# Substitutions in a minibinder against a cyclic nucleotide-binding protein

The target was a cyclic nucleotide-binding domain-containing protein from Spirochaetota.

Target sequence: MEISEFLKNVSLFSNLNDRNLRRLGRACTARSFAAGDHVVRQGDEGLGLFIITSGKVKVVKTTNDGREIEIATHVPGEFIGEFAVLDGAKRTANVIAVEDTECLVLVSWDFTSVMKTHPEIALDILPVVVKRFRETNEKLISLTN

Starting binder sequence: MNSEATRSMIMKLMYYQEEYISIFKVLARVLRESDDDDDDDAEEIISKIVKQFPKAMKDFLKFRKIFENQ

Structure prediction before any mutation:
């Protein structure tokens, strides 16, 4: 299956046309992780967008007392967005492969470069992000009503 | 919010909100730096969406403060 055909099924890219999906696909790098490997670490490991193509990962947050809590899992077709965060809010979550896992990695520099050349890509992703953010707010409110 | 399942769901959803915030910041930076000033439809879309995000962000920050104080 072509990378662009897989990306079409990623919800973040659901508004992109085929040409722009191919542009993003050419900027992706395939990465393989064995069970137990860190997919995302805090530090200089090149932050960006990680798209799970096979396998499964878990998101683990370290509490103040040093315990690790699994807060989420991701399966094929889902993404992990770990872009550079401005000072003042640190992410302590690690992303760990639960089983042998394959990803498409779109590093922040490459993602930004493609979108600067083709800003309609950013315009097509933006409403998906805002919609998901608002929907998640509604879920959070309903859990506390 | 008394159940372990409910607390676990809230932690998951708050993690997703942080991801969406980071993606939004990247997209917004790209669009502010775009050279294409002639696209009136794009400017209208950006304006509508940008107006919605500050409200949603304020709501999320208020919720996060309440949750963390429990």

All structures and binding outcomes here were computed predictions, and none was measured in an experiment.

Candidate 1. Binder leucine 13, which lay against target Thr136, Lys139 and Leu140, was changed to tyrosine. Predicted affinity held level, and the starting sequence remained the working design. The ring kept those partners and reached target Leu143, but the leucine had probably covered the useful surface already.

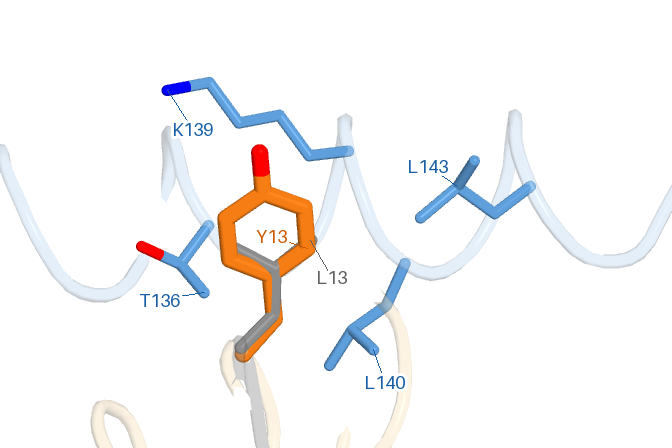
Leucine 13 to tyrosine beside target Thr136, Lys139, Leu140 and Leu143, with the old side chain gray, the new one orange and target residues blue. In every panel, a dashed line is a polar contact in that particular model; the description keeps to bonds found in a majority of the models.

Candidate 2. The substitution was valine 26 to phenylalanine, at a binder position touching target Phe83. The candidate ranked about the same and was set aside. The ring added target Ser108, Phe111, Thr112 and Met115, while binder Val30 lost target Lys116, so gains and losses may have cancelled.

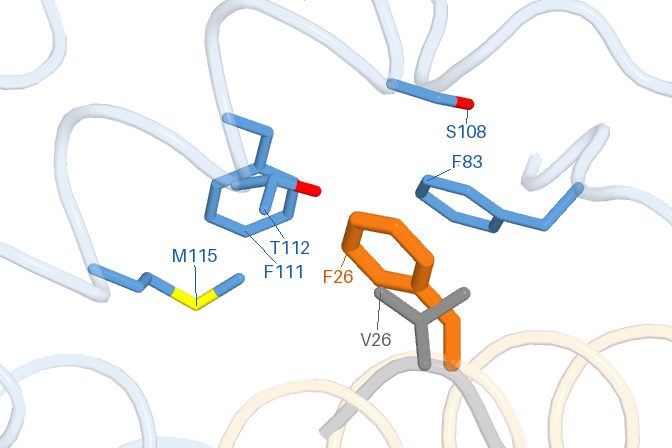
Valine 26 to phenylalanine among target Phe83, Ser108, Phe111, Thr112 and Met115.

Candidate 3. Binder glutamine 17 was shortened to asparagine. It had packed against target Phe133 and Thr136 and hydrogen-bonded to Asn137 and the Phe133 backbone. The modelled interface neither improved nor deteriorated, so glutamine stayed. The shorter amide lost only the backbone bond, which therefore seemed dispensable.

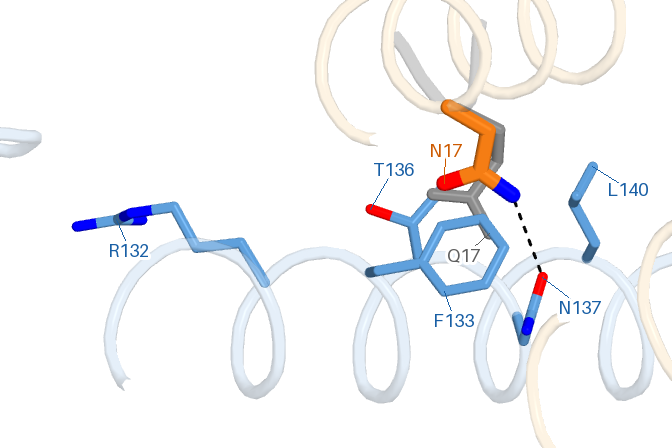
Glutamine 17 to asparagine near target Phe133, Thr136 and Asn137.

Candidate 4. The binder took leucine 27 to tryptophan together with alanine 56 to methionine. Leu27 had contacted target Met115, Ala122, Ile125 and Leu126, while Ala56 touched Phe133 and made a backbone hydrogen bond to Asn137. Predicted affinity fell sharply, and both were discarded. Trp27 traded target Ala122 for Phe111, and Met56 added Val130 and Arg134. Elsewhere, binder Ile23 lost target Val129, and binder Phe24 and Ile49 lost Val130. The extra bulk may have pried the hydrophobic surfaces apart, though neither substitution could be blamed alone.

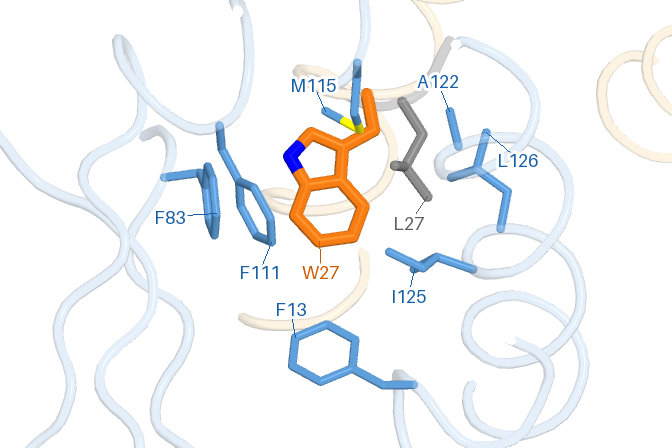
Leucine 27 to tryptophan among target Phe111, Met115, Ala122, Ile125 and Leu126.

Candidate 5. Binder glutamine 52, hydrogen-bonded to target Arg134, became glutamate. The ranking barely moved, and the working design stood. A salt bridge replaced the hydrogen bond, but charged groups are costly to strip of water, which may have offset the attraction.

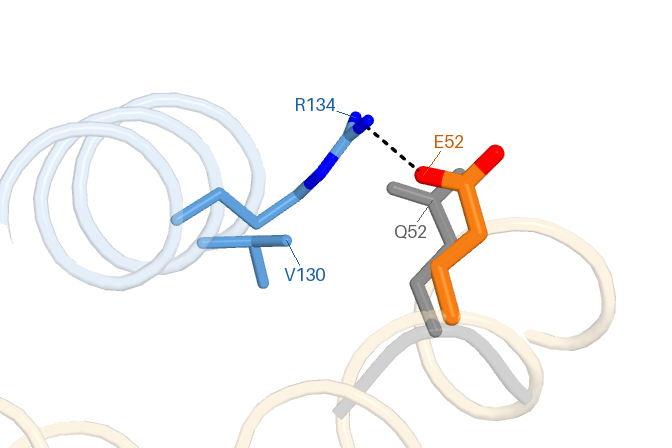
Glutamine 52 to glutamate beside target Val130 and Arg134.

Candidate 6. Glutamate 18 to aspartate altered a binder residue with no consistent target partner. This was expected neither to help nor to hurt, and was not kept. Asp18 rested against target Arg91 without forming a salt bridge, probably too peripheral a contact to matter.

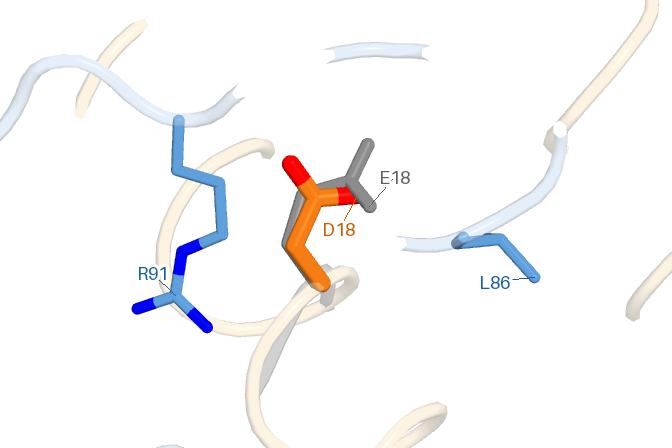
Glutamate 18 to aspartate near target Leu86 and Arg91.

Candidate 7. Lysine 12 to glutamate was paired with isoleucine 23 to leucine. Binder Lys12 had grazed target Ile71 and Ala72, and binder Ile23 had packed against Phe79, Phe83 and Val129. Predicted affinity was essentially unchanged, and neither was adopted. Glu12 settled more firmly on the same partners, while Leu23 added target Leu12. Swapping isomers at 23 preserved the hydrophobic character, which plausibly explained the tolerance there.

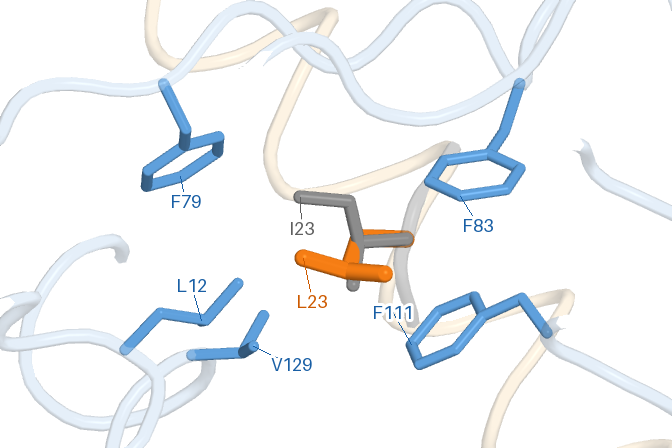
Isoleucine 23 to leucine among target Leu12, Phe79, Phe83 and Val129.

Candidate 8. Binder serine 22, in faint contact with target Gly81 and Phe83, was replaced by arginine. The candidate ranked level with the working design and was dropped. Arginine also brushed target Glu82 and Arg91 but made no salt bridge, suggesting that the long side chain found nothing to anchor it.

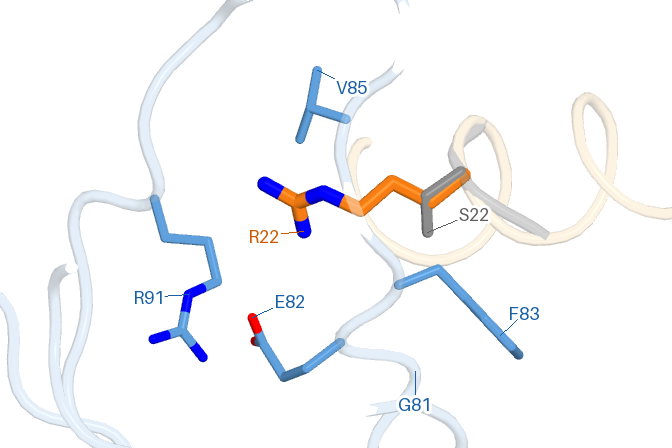
Serine 22 to arginine near target Gly81, Glu82, Phe83 and Arg91.

Candidate 9. Tyrosine 20 to leucine removed a binder ring that lay against target Arg132 and Phe133. The modelled interface was about as good as before, and tyrosine stayed. Leucine kept both partners and picked up target Val129 as binder Ile23 lost it. Hydrophobic bulk apparently sufficed here without an aromatic ring.

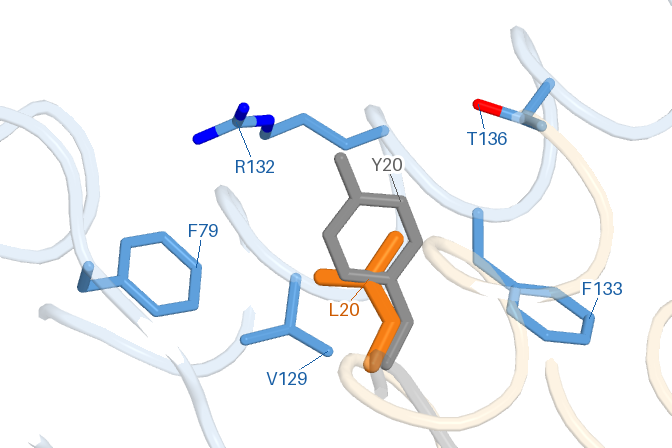
Tyrosine 20 to leucine beside target Val129, Arg132 and Phe133.

Candidate 10. On the binder's second helix, phenylalanine 60, which packed against target Phe133 and Leu140, became tyrosine. Predicted affinity rose, and this became the working design. Tyr60 had the same partners and no new hydrogen bond to the target, so the contacts did not explain the gain. A hydroxyl might have suited a partly exposed ring edge.

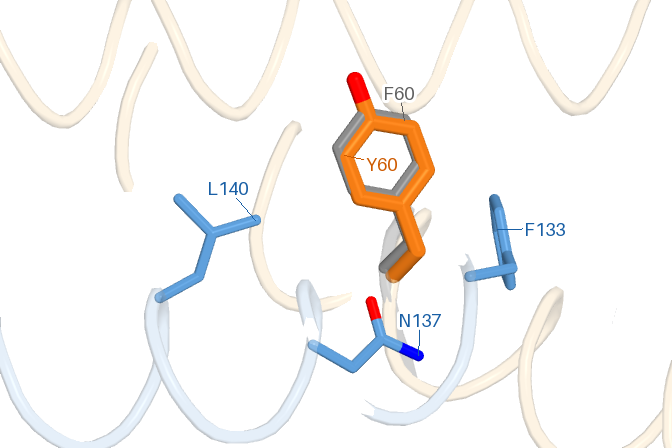
Phenylalanine 60 to tyrosine beside target Phe133, Asn137 and Leu140.

Candidate 11. Isoleucine 49 to valine came with alanine 56 to leucine. Binder Ile49 had touched target Leu126, Pro127 and Val130, and binder Ala56 had touched Phe133, with its backbone bonded to Asn137. The modelled interface improved, and both were carried forward alongside Tyr60. The old contacts survived, Leu56 reached target Arg134, and binder Ala42 packed against target Leu123. Trimming one position while filling out another may have seated the second helix better, though their contributions were not separated. Given candidate 4, extra size at 56 was evidently not always harmful.

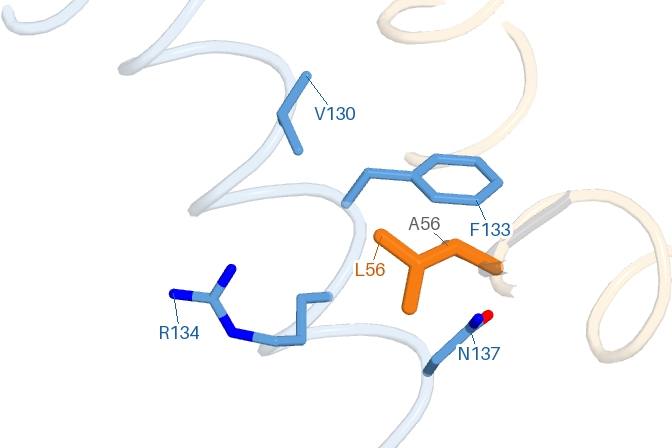
Alanine 56 to leucine near target Val130, Phe133, Arg134 and Asn137.

Candidate 12. Binder methionine 14, resting on target Leu140, was changed to lysine. The candidate ranked far lower and was rejected. Lysine made no stable target contact. Binder Gln17 now touched Leu140 but lost its bond to the target Phe133 backbone, and binder Val49 lost target Pro127 and Val130. A charge beside this hydrophobic patch probably unsettled both helices, so a residue with little direct contact could still matter greatly.

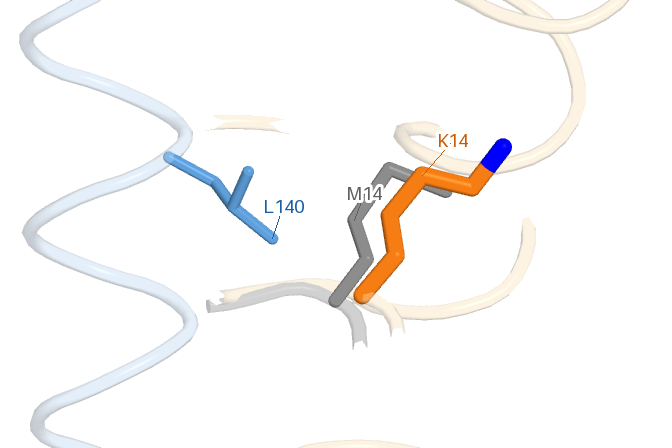
Methionine 14 to lysine beside target Leu140.

Candidate 13. Valine 26 to phenylalanine and glutamine 52 to glutamate were combined. In the working design, binder Val26 only skimmed target Val85, Phe111, Thr112 and Met115, and binder Gln52 hydrogen-bonded to Arg134. Predicted affinity showed no clear shift, and neither was retained. Phe26 made the same contacts as in candidate 2, again with binder Val30 losing target Lys116. Glu52 formed its salt bridge and touched target Val130. The earlier trade-offs seemed to persist in combination.

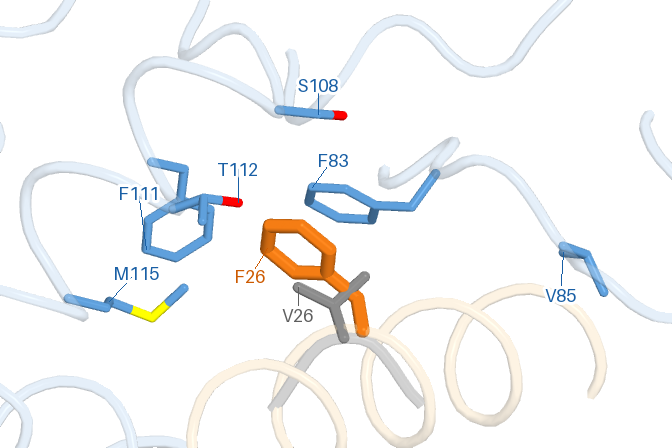
Valine 26 to phenylalanine among target Phe83, Val85, Ser108, Phe111, Thr112 and Met115.

Candidate 14. The substitutions were glutamine 17 to leucine and tyrosine 60 to glutamine. Binder Gln17 had packed and hydrogen-bonded around target Phe133, Thr136 and Asn137, while binder Tyr60 covered Phe133 and Leu140. The modelled interface deteriorated badly, and the working design stood. Leu17 still packed in place but could not make the side-chain hydrogen bonds, and Gln60 had no lasting target contact. Binder Tyr20 gained a bond to target Arg132, but binder Phe24, Val49 and Gln52 lost target Val130, Pro127 and Arg134, respectively. Loss of the amide at 17, the ring at 60, or both could have been responsible.

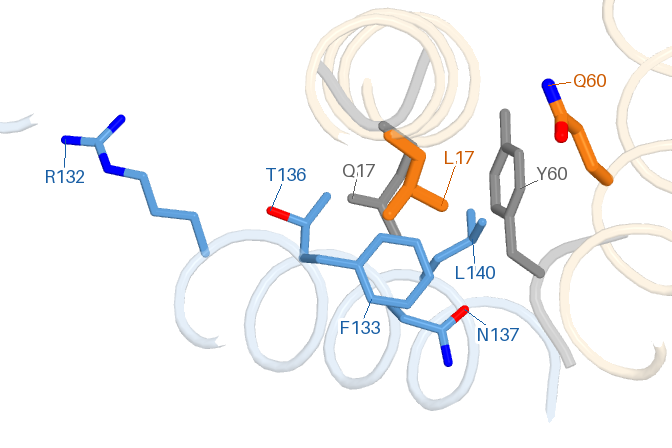
Glutamine 17 to leucine and tyrosine 60 to glutamine around target Phe133, Thr136, Asn137 and Leu140.

Candidate 15. Tyrosine 15 to phenylalanine accompanied glutamate 19 to glutamine. Binder Tyr15 had packed against target Val59 and Ile71 and hydrogen-bonded to Glu82. Binder Glu19 had touched target Ile80 and Gly81, bonding to the Gly81 backbone. The pair ranked much like the working design and was not adopted. Phe15 kept its packing without the Glu82 bond, and Gln19 kept Ile80 and the backbone bond. The hydroxyl and the charge thus seemed expendable, at least together.

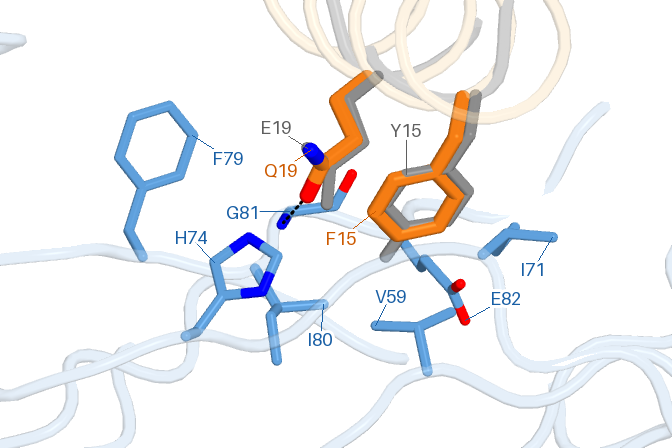
Tyrosine 15 to phenylalanine and glutamate 19 to glutamine near target Val59, Ile71, Ile80, Gly81 and Glu82.

Candidate 16. Valine 26 to phenylalanine was tried with arginine 29 to lysine. Binder Val26 had lightly touched target Val85, Phe111, Thr112 and Met115, and binder Arg29 had no regular partner. Predicted affinity stayed flat, so both were left behind. Phe26 repeated its earlier gains and losses, and Lys29 met target Leu86. The site apparently had room for a ring without rewarding it.

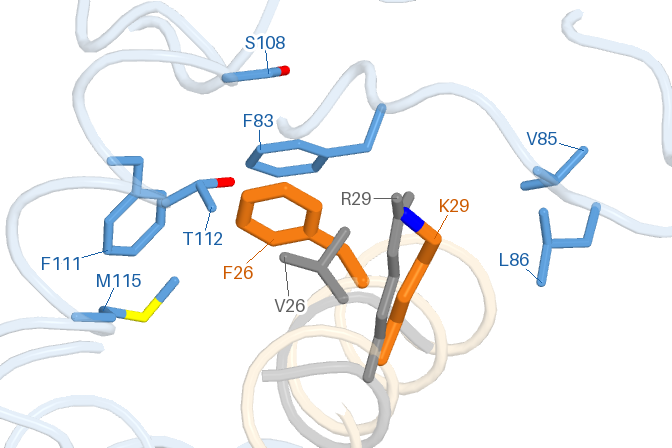
Valine 26 to phenylalanine and arginine 29 to lysine near target Phe83, Leu86, Phe111 and Met115.

Candidate 17. Binder glutamate 19, which touched target Ile80 and Gly81 and bonded to the Gly81 backbone, became isoleucine. No real change in binding was predicted, and glutamate stayed. Ile19 gave up the bond and added target Phe79, while binder Tyr15 bonded to the Gly81 backbone and binder Tyr16 to target His74. These neighbours may have compensated for the lost polar group.

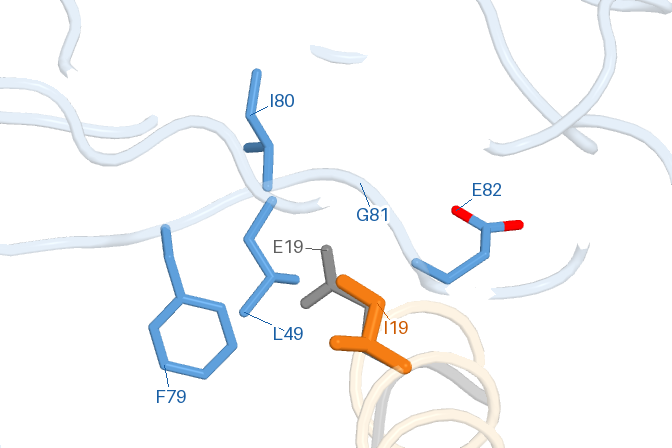
Glutamate 19 to isoleucine beside target Phe79, Ile80 and Gly81.

Candidate 18. Glutamine 17 to asparagine was applied to the current working design, where the binder glutamine still packed against target Phe133 and Thr136 and bonded to Asn137 and the Phe133 backbone. It ranked about equally and was not kept. As in candidate 3, only the backbone bond disappeared, suggesting that either amide could serve.

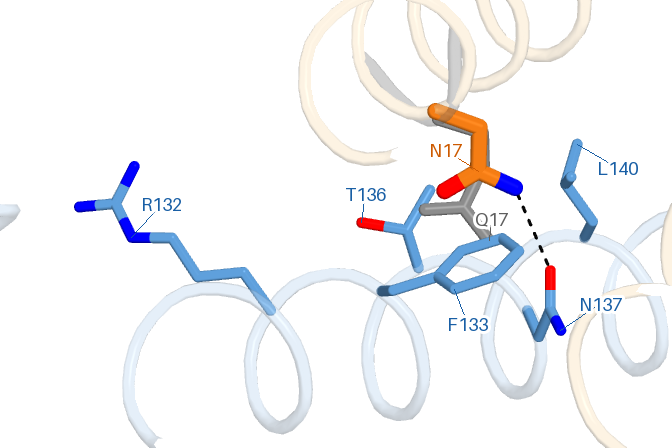
Glutamine 17 to asparagine beside target Phe133, Thr136 and Asn137.

Candidate 19. Binder leucine 27, set among target Met115, Ala122, Ile125 and Leu126, was reduced to valine. The modelled interface held steady, and leucine was retained. Valine exchanged target Ile125 for Phe111 and kept the rest, so a smaller aliphatic side chain seemed adequate.

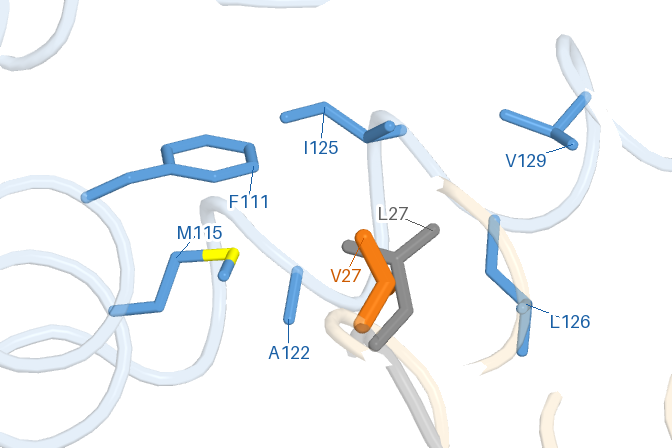
Leucine 27 to valine among target Phe111, Met115, Ala122, Ile125 and Leu126.

The best design was candidate 11, carrying isoleucine 49 to valine, alanine 56 to leucine and phenylalanine 60 to tyrosine. It ranked far higher than the starting design, and its interface was predicted with confidence.

Final binder sequence: MNSEATRSMIMKLMYYQEEYISIFKVLARVLRESDDDDDDDAEEIISKVVKQFPKLMKDYLKFRKIFENQ

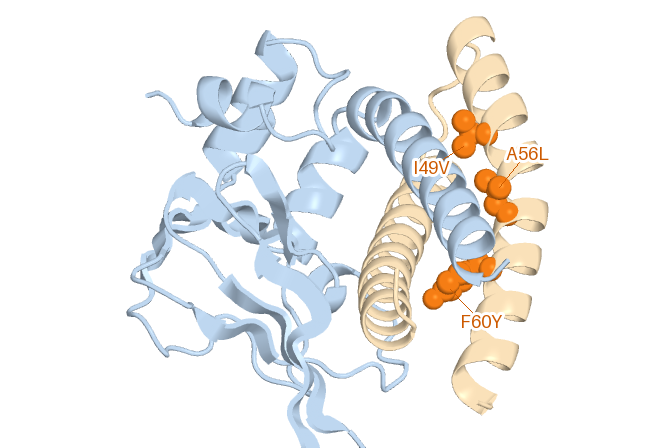
The final complex, with the target pale blue, the binder pale orange and side chains that differ from the start as orange spheres.

The predictions favored hydrophobic cover along the target's helical surface from Leu123 to Leu143, especially around Phe133 and Leu140. On the binder's first helix, that meant methionine rather than lysine at 14, large nonpolar or aromatic residues at 13 and 20, and aliphatic ones at 23 and 27. Phe24 and Phe53 also lined this surface but were never varied. At 17, either glutamine or asparagine preserved the hydrogen bond to target Asn137. The predicted gains all came from the second helix, with tyrosine at 60 and the pairing of valine at 49 with leucine at 56.

Binder positions 15, 19, 22, 26 and 52 tolerated change, but added contacts or a salt bridge there brought no predicted benefit. The changes to avoid were a positive charge at 14, tryptophan at 27 combined with methionine at 56, and leucine at 17 combined with glutamine at 60. Each cost the binder contact with target Val130, suggesting that the predictions favored side chains that let both helices stay seated on the target.